Interviewer: The target is an EthD family reductase, with this sequence: MYKLIFVTKRKAGLSQEEYFQHYAEVHFPLATAIPGLISYNQMPIVHGAWYGSDSFPDYDAVSEYTFESKEAADLAYASPEGIALNEDTGEFIDWDTVLTIPVEVNQSHTAAKHWVKNRVHQE

The starting minibinder is: SKNLSKEERIYLYARLFKELSDATNAAEYKLSMEALIEIGKYMPVDKARYILRNMVAAPEDPKDKALVKKLAKEALEEIKREHAKQ

Modelled complex:
């Protein structure tokens, strides 16, 4: 599994309210339309909430995209849907501050309640 | 023209991203930068800067990283010059 993680800051002139409204109402449908996407999460940053620490005080959100492979992600972003998503990013996100973190998934665990449900459906 | 059709953008971006993904040596890094300069006049400068920043991060070898950093600065200045003519 291959993931793209983006740490994003709202564009100058937007309020947090305007940013999260666009994120949820415009960006989310565009993101879920890209080919080969396995999962997608929009995650507002919760400032100062864990051990009193805030590593990203000037940032608004984290996005997580999951694909089968780097090749699948590359194809998705080269697609018409991926290009539309990327063009929409410039409408509400500050390009100059985006942090882009590609990762591999070595191990994954889901709580036993969810694991049992998923296994029954797959079998 | 100074605006690309949707189909032209799809083609150029797909080609650009594949070249960037595949580059592994000094000659390929230079070719990728030349391609980005040509396409970069059709995108916002801050988006072009974002792409260049990611290209600088990609090489693992310190010599290649230094080369790509130099090439990216030059490419960004050329892209800015092309935008100023518009």
């Amino acid at each position: 599994m291959y993931k793209l993680i983006f740490v994003t800051k709202r564009k100058a002139g937007l309020s947090q309210e305007e940013y999260f409204q666009h994120y949820a109402e415009v960006h989310f449908p565009l993101a879920t339309a890209i080919p080969g996407l396995i999962s997608y999460n929009q995650m507002p940053i919760v400032h100062g909430a864990w051990y009193g620490s805030d590593s990203f005080p000037d940032y608004d959100a984290v996005s997580e995209y999951t694909f089968e492979s780097k090749e699948a992600a590359d194809l998705a972003y080269a697609s018409p849907e991926g290009i539309a998503l990327n063009e929409d990013t410039g409408e509400f996100i500050d390009w100059d501050t985006v942090l882009t973190i590609p990762v591999e998934v070595n191990q994954s665990h889901t709580a036993a309640k969810h694991w049992v449900k998923n296994r029954v459906h797959q079998e | 023209s100074k605006n690309l059709s949707k189909e032209e953008r799809i083609y150029l971006y797909a080609r650009l991203f594949k070249e960037l993904s595949d580059a592994t040596n000094a000659a390929e890094y230079k070719l990728s930068m030349e391609a980005l300069i040509e396409i970069g006049k059709y995108m916002p400068v801050d988006k072009a800067r974002y792409i260049l920043r990611n290209m600088v991060a990609a090489p693992e070898d310190p010599k290649d990283k230094a080369l790509v950093k130099k090439l990216a600065k030059e490419a960004l200045e050329e892209i800015k010059r092309e935008h100023a003519k518009q």

Designer: Every structure and binding outcome here is computed, not measured.

Interviewer: Consider binder Phe17 to Met with Arg53 to Ile. Phe17, in helix 1, grazes target Tyr77, while Arg53, in helix 3, hydrogen-bonds to the target backbone at Asp96 and Val98. Does the pair raise, lower, or preserve binding?

Designer: It lowers predicted binding sharply, so the starting design remains the parent. The mutant has no reliable placement. Isoleucine's side chain cannot make those hydrogen bonds, a plausible cause, though both changes could contribute.

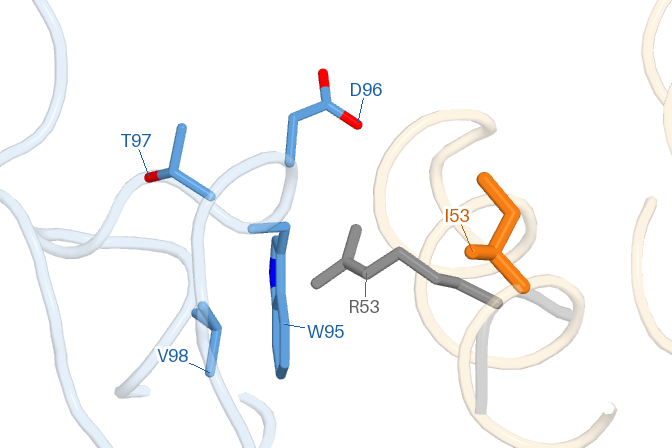
Binder Arg53 to Ile on the parent's pose near target Asp96 and Val98, with the old side chain gray, the new one orange and target residues blue. These views use one predicted model apiece and draw its polar contacts as dashes; the text counts only contacts that most of the models share.

Interviewer: Say what Lys47 to Gln with Asn54 to Gln, both in helix 3, does to the interaction. Lys47 hydrogen-bonds to target Asn86 and rests against Trp95; Asn54 brushes target Thr100.

Designer: It tightens the modelled interaction, and this mutant becomes the parent. Gln47 keeps target Trp95 but loses the hydrogen bond, and Gln54 still only brushes Thr100. The contacts don't explain the gain.

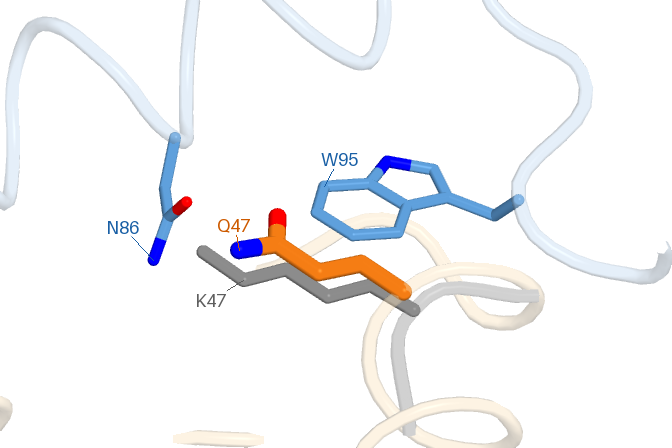
Binder Lys47 to Gln beside target Asn86 and Trp95.

Interviewer: Binder Asp46, in helix 3, also lies against target Trp95. What's the binding outcome of Asp46 to Thr?

Designer: A large predicted reduction, so Asp46 stays. No convincing complex emerges. Threonine removes the charge and branches next to the backbone, either of which may suit this spot poorly.

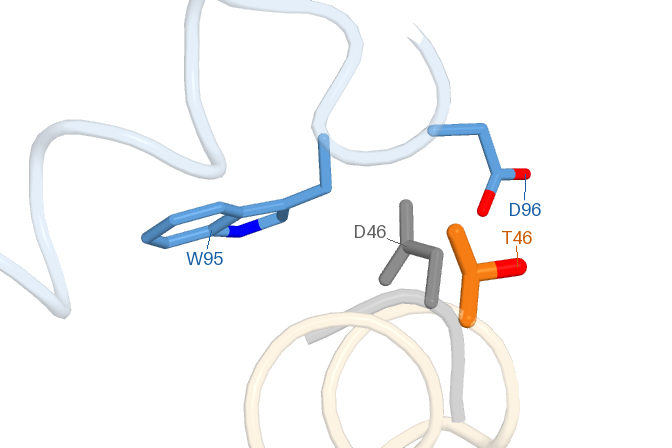
Binder Asp46 to Thr on the parent's pose, near target Trp95 and Asp96.

Interviewer: Help me understand how Tyr50 to Trp with Arg53 to Val affects recognition. Tyr50, in helix 3, nestles against target Trp95 and Val98 and hydrogen-bonds to Thr100; Arg53 holds the target backbone.

Designer: Predicted recognition suffers badly, and the parent stands. The binding geometry becomes uncertain. Tryptophan is bulkier and lacks tyrosine's hydroxyl, and valine cannot replace arginine's hydrogen bonds, so either could be responsible.

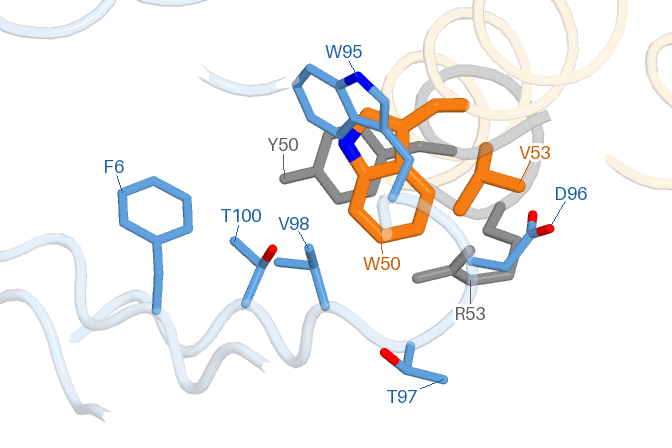
Binder Tyr50 to Trp and Arg53 to Val on the parent's pose, near target Trp95, Asp96, Val98 and Thr100.

Interviewer: Classify Asp46 to Glu, at the contact with target Trp95, as affinity-enhancing, affinity-reducing, or neutral.

Designer: Strongly affinity-reducing in the prediction, so it is dropped. No dependable pose appears. Glutamate keeps the charge and adds one carbon, which suggests that negative charge alone is insufficient and aspartate's shape matters.

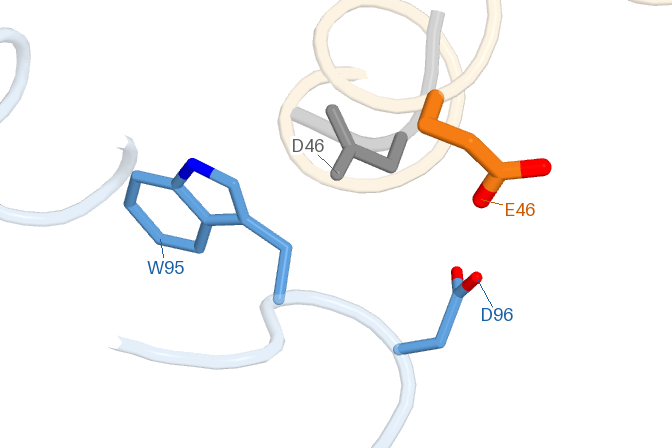
Binder Asp46 to Glu on the parent's pose, near target Trp95 and Asp96.

Interviewer: Tell me if Arg9 to Gln with Phe17 to Tyr, both in helix 1, compromises binding. Arg9 forms a salt bridge with target Glu87, and in this parent Phe17 leans on target Tyr77 and Ala78.

Designer: Yes, predicted binding is compromised, and neither change is kept. The mutant's placement is unclear. Losing the charge pair may hurt, as may bringing a hydroxyl into a largely nonpolar contact.

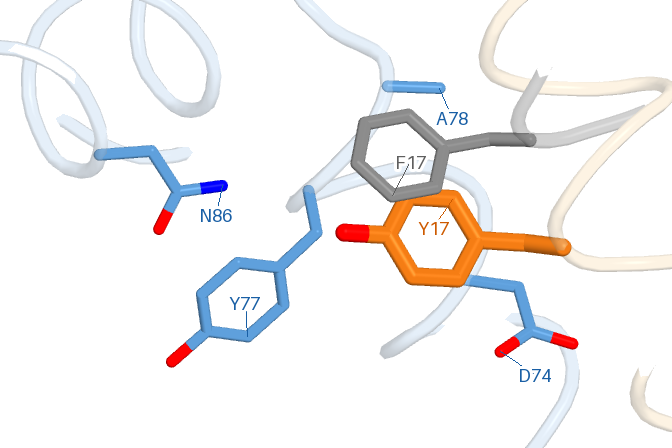
Binder Phe17 to Tyr beside target Asp74, Tyr77, Ala78 and Asn86.

Interviewer: Consider Tyr13 to Arg with Gln47 to Val. Tyr13, in helix 1, touches target Ile83, and Gln47 touches target Trp95. Does binding rise, fall, or hold?

Designer: It is predicted to fall steeply, leaving the parent in place. There is no trustworthy complex to inspect. A charge may be unwelcome beside target Ile83, or valine may be too short to reach Trp95.

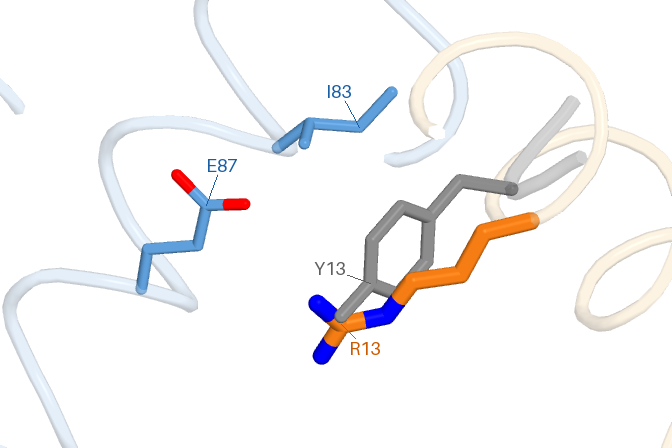
Binder Tyr13 to Arg on the parent's pose, near target Ile83 and Glu87.

Interviewer: What does Phe17 to Met with Thr24 to Leu do to the interaction? Phe17 contacts target Tyr77 and Ala78; Thr24, further along helix 1, has no steady partner.

Designer: It tightens the predicted interaction, and both changes carry forward. Met17 keeps target Ala78, while Leu24 makes no lasting contact. Elsewhere, binder Lys18 now meets target Leu75, and binder Asn25 hydrogen-bonds to target Lys70 and Asp74, while binder Ser21 loses its bond to Asp74. Helix 1 may be settling differently, though neither change can take sole credit. Met17 being tolerated here also casts suspicion on Ile53 in the first mutant.

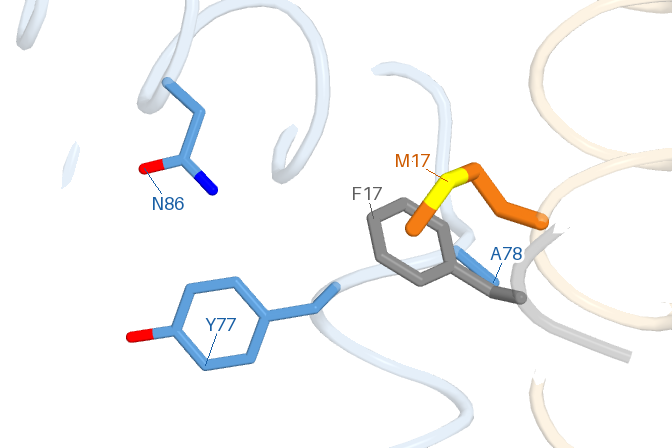
Binder Phe17 to Met beside target Tyr77, Ala78 and Asn86.

Interviewer: What's the outcome of Tyr13 to Phe with Ala14 to Thr? Tyr13 rests on target Ile83, and Ala14 skims target Ala78, Ser79, Pro80 and Ile83.

Designer: A large reduction in computed binding, so both are discarded. The binder finds no settled position. Threonine may crowd the close approach at position 14, but the missing tyrosine hydroxyl could also matter.

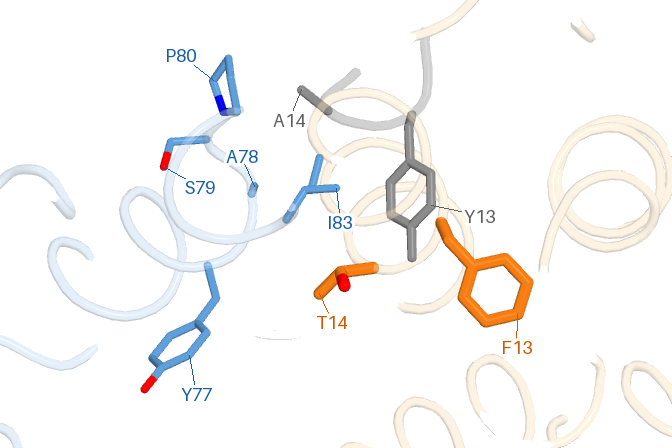
Binder Ala14 to Thr and Tyr13 to Phe on the parent's pose, near target Ala78, Ser79, Pro80 and Ile83.

Interviewer: I wonder how Asn25 to Asp affects recognition. This helix 1 asparagine hydrogen-bonds to target Lys70 and Asp74.

Designer: Modelled recognition suffers, so Asn25 stays. Asp25 has no steady partner, and binder Lys18 loses target Leu75. An amide can both donate and accept hydrogen bonds, whereas charged aspartate only accepts and probably repels target Asp74.

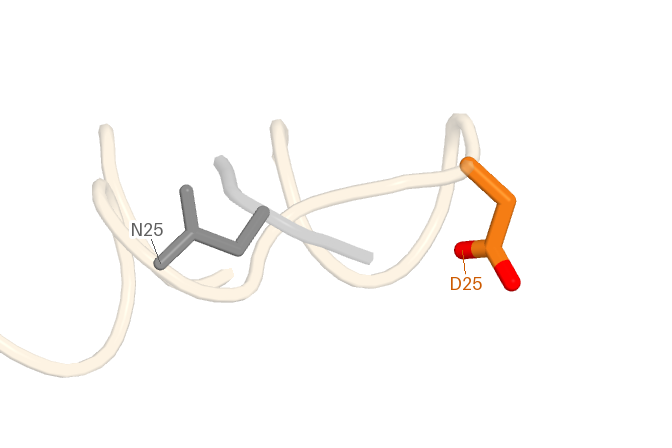
Binder Asn25 to Asp, with the parent laid onto the mutant's pose.

Interviewer: How would you classify Asp46 to Glu with Tyr50 to Leu for affinity? Both original residues touch target Trp95, and Tyr50 also engages target Val98 and Thr100.

Designer: As strongly affinity-reducing, by prediction; the parent is unchanged. No credible pose emerges. Glu46 is already damaging alone, so this says little about leucine, although it lacks tyrosine's ring and hydroxyl.

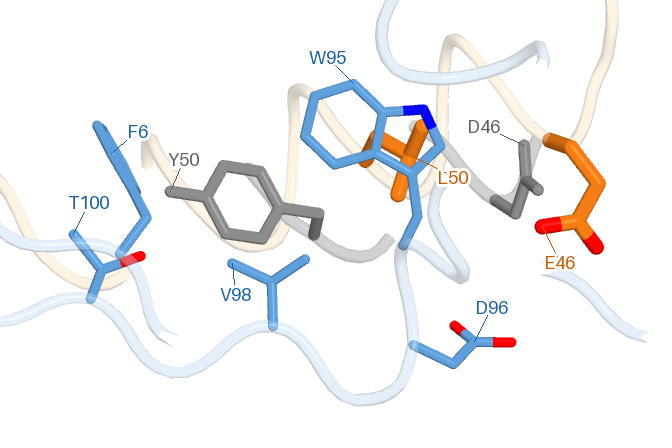
Binder Tyr50 to Leu and Asp46 to Glu on the parent's pose, near target Trp95, Asp96, Val98 and Thr100.

Interviewer: Does Asp46 to Phe with Arg53 to Leu compromise binding? Asp46 meets target Trp95, and Arg53 here hydrogen-bonds to the target backbone at Trp95, Asp96 and Val98.

Designer: Yes, predicted binding is severely compromised, and neither is retained. The arrangement is unresolved. Leucine likely forfeits those hydrogen bonds, and phenylalanine may fit poorly where aspartate sits.

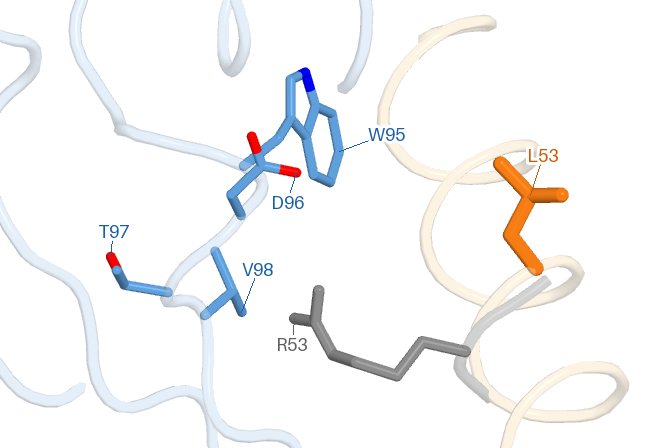
Binder Arg53 to Leu on the parent's pose, near target Trp95, Asp96 and Val98.

Interviewer: Consider Tyr13 to Ala with Gln47 to Met, at the contacts with target Ile83 and Trp95 respectively. Does that raise, lower, or preserve binding?

Designer: It raises predicted binding, giving a new parent. Ala13 still touches target Ile83, and Met47 lies against both target Asn86 and Trp95. Methionine's flexible nonpolar chain may cover that surface better, though its effect isn't separated from alanine's.

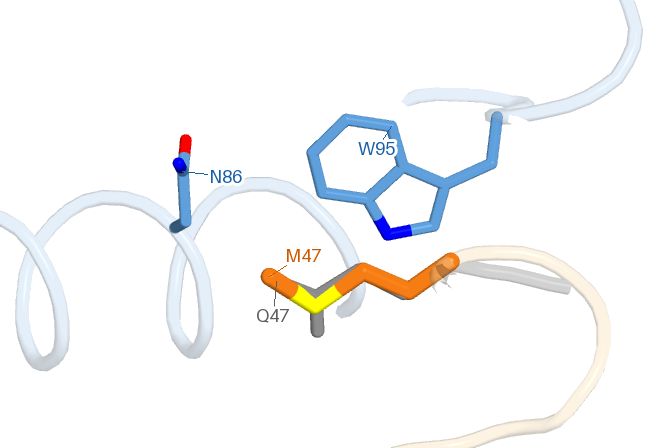
Binder Gln47 to Met beside target Asn86 and Trp95.

Interviewer: Say what Lys6 to Asn with Tyr50 to Met does. Lys6, in helix 1, just reaches target Glu87; Tyr50 engages target Trp95, Val98 and Thr100.

Designer: It greatly loosens the modelled interaction, so the parent stays. No reliable complex forms. Losing tyrosine's ring and hydrogen bond seems the likelier cause, given Lys6's marginal contact, but that is an inference.

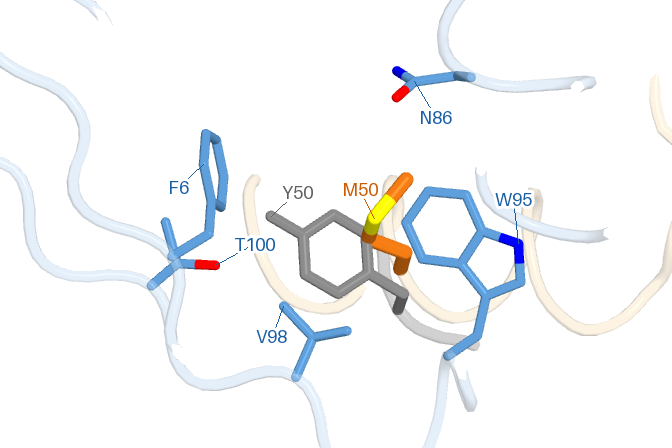
Binder Tyr50 to Met on the parent's pose, near target Trp95, Val98 and Thr100.

Interviewer: Binder Ala13 sits against target Ile83. What's the binding outcome of Ala13 to Leu?

Designer: A large predicted reduction, so leucine is dropped. Leu13 still touches target Ile83, and binder Arg49 gains packing against target Asp96, so the contacts don't account for the loss. Perhaps leucine's branched shape fits awkwardly.

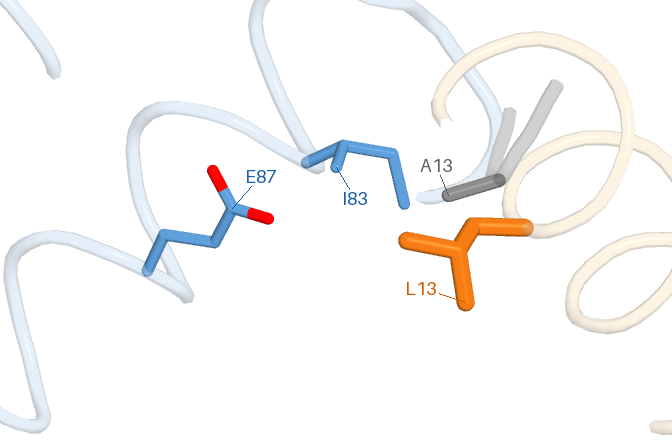
Binder Ala13 to Leu beside target Ile83 and Glu87.

Interviewer: Help me understand recognition after Asp46 to Lys with Arg49 to His. Asp46 touches target Trp95, and Arg49, also in helix 3, forms a salt bridge with target Asp96.

Designer: Recognition is expected to suffer, and neither change carries forward. Lys46 contacts target Trp95 and Asp96 and takes over the salt bridge, while His49 scarcely reaches Asp96. Binder Asn25 loses both its hydrogen bonds to the target, so relocating the charge may shift the binder at helix 1's expense.

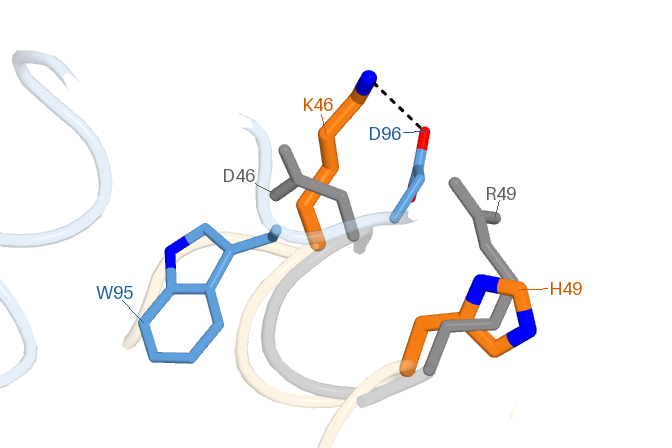
Binder Asp46 to Lys and Arg49 to His beside target Trp95 and Asp96.

Interviewer: Classify Lys6 to Arg with Asn25 to Arg for affinity. Lys6 grazes target Glu87, and Asn25 bridges target Lys70 and Asp74.

Designer: Strongly affinity-reducing, as computed, so the parent holds. The pose is uncertain. Arginine at 25 may be too long for that bridge and may repel target Lys70, though Arg6 could contribute.

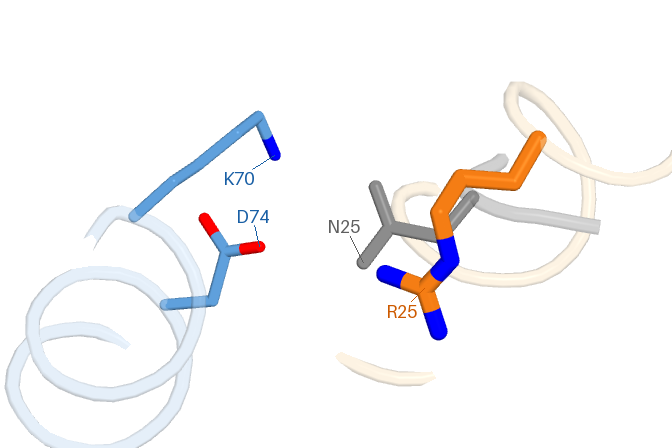
Binder Asn25 to Arg beside target Lys70 and Asp74.

Interviewer: Tell me if Ala13 to Met, at the contact with target Ile83, compromises binding.

Designer: It doesn't; it strengthens predicted binding, and this mutant becomes the parent. Met13 touches target Ile83, as alanine and leucine do. Its unbranched, flexible chain may offer more surface than alanine while adapting where leucine cannot.

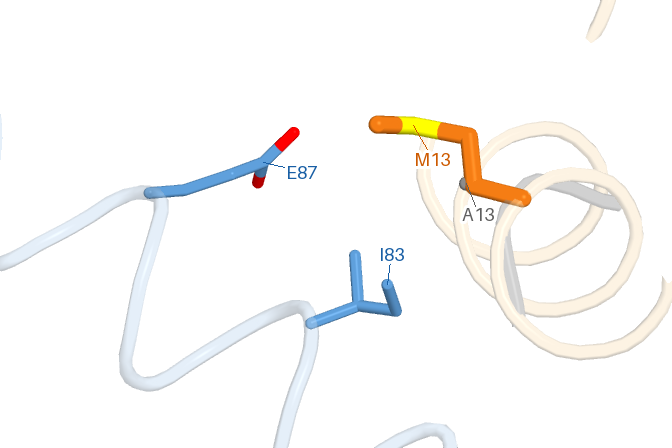
Binder Ala13 to Met beside target Ile83 and Glu87.

Interviewer: Which design is best overall?

Designer: That one, carrying Met13, Met17, Leu24, Met47 and Gln54. Its predicted binding is far better than the starting design's, and its interface is modelled with confidence. The sequence is: SKNLSKEERIYLMARLMKELSDALNAAEYKLSMEALIEIGKYMPVDMARYILRQMVAAPEDPKDKALVKKLAKEALEEIKREHAKQ

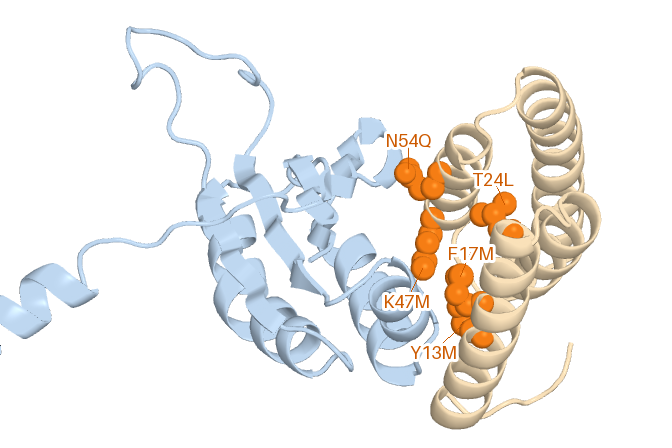
The whole final complex, with the target pale blue, the binder pale orange and side chains that differ from the start as orange spheres.

Interviewer: What does this target want from a binder?

Designer: The predictions favor two nonpolar patches flanked by polar contacts. On binder helix 1, Ile10, Tyr11, Met13, a small Ala14 and Met17 cover the target surface around Ala78, Pro80 and Ile83, while Lys18 meets target Leu75. At one end, a positive Arg9 pairs with target Glu87; at the other, a neutral amide, Asn25, bridges target Lys70 and Asp74.

On helix 3, they favor a short Asp46, a flexible Met47 and an aromatic Tyr50 around target Trp95, with Tyr50 also hydrogen-bonding to target Thr100. Binder Arg49 pairs with target Asp96, and binder Arg53 donates hydrogen bonds to the target backbone.

Single changes argue against leucine at binder position 13, aspartate at 25, and threonine or glutamate at 46. Replacing Arg9, Ala14, Arg49, Tyr50 or Arg53 also looks unfavorable in the predictions, although that evidence comes only from paired changes.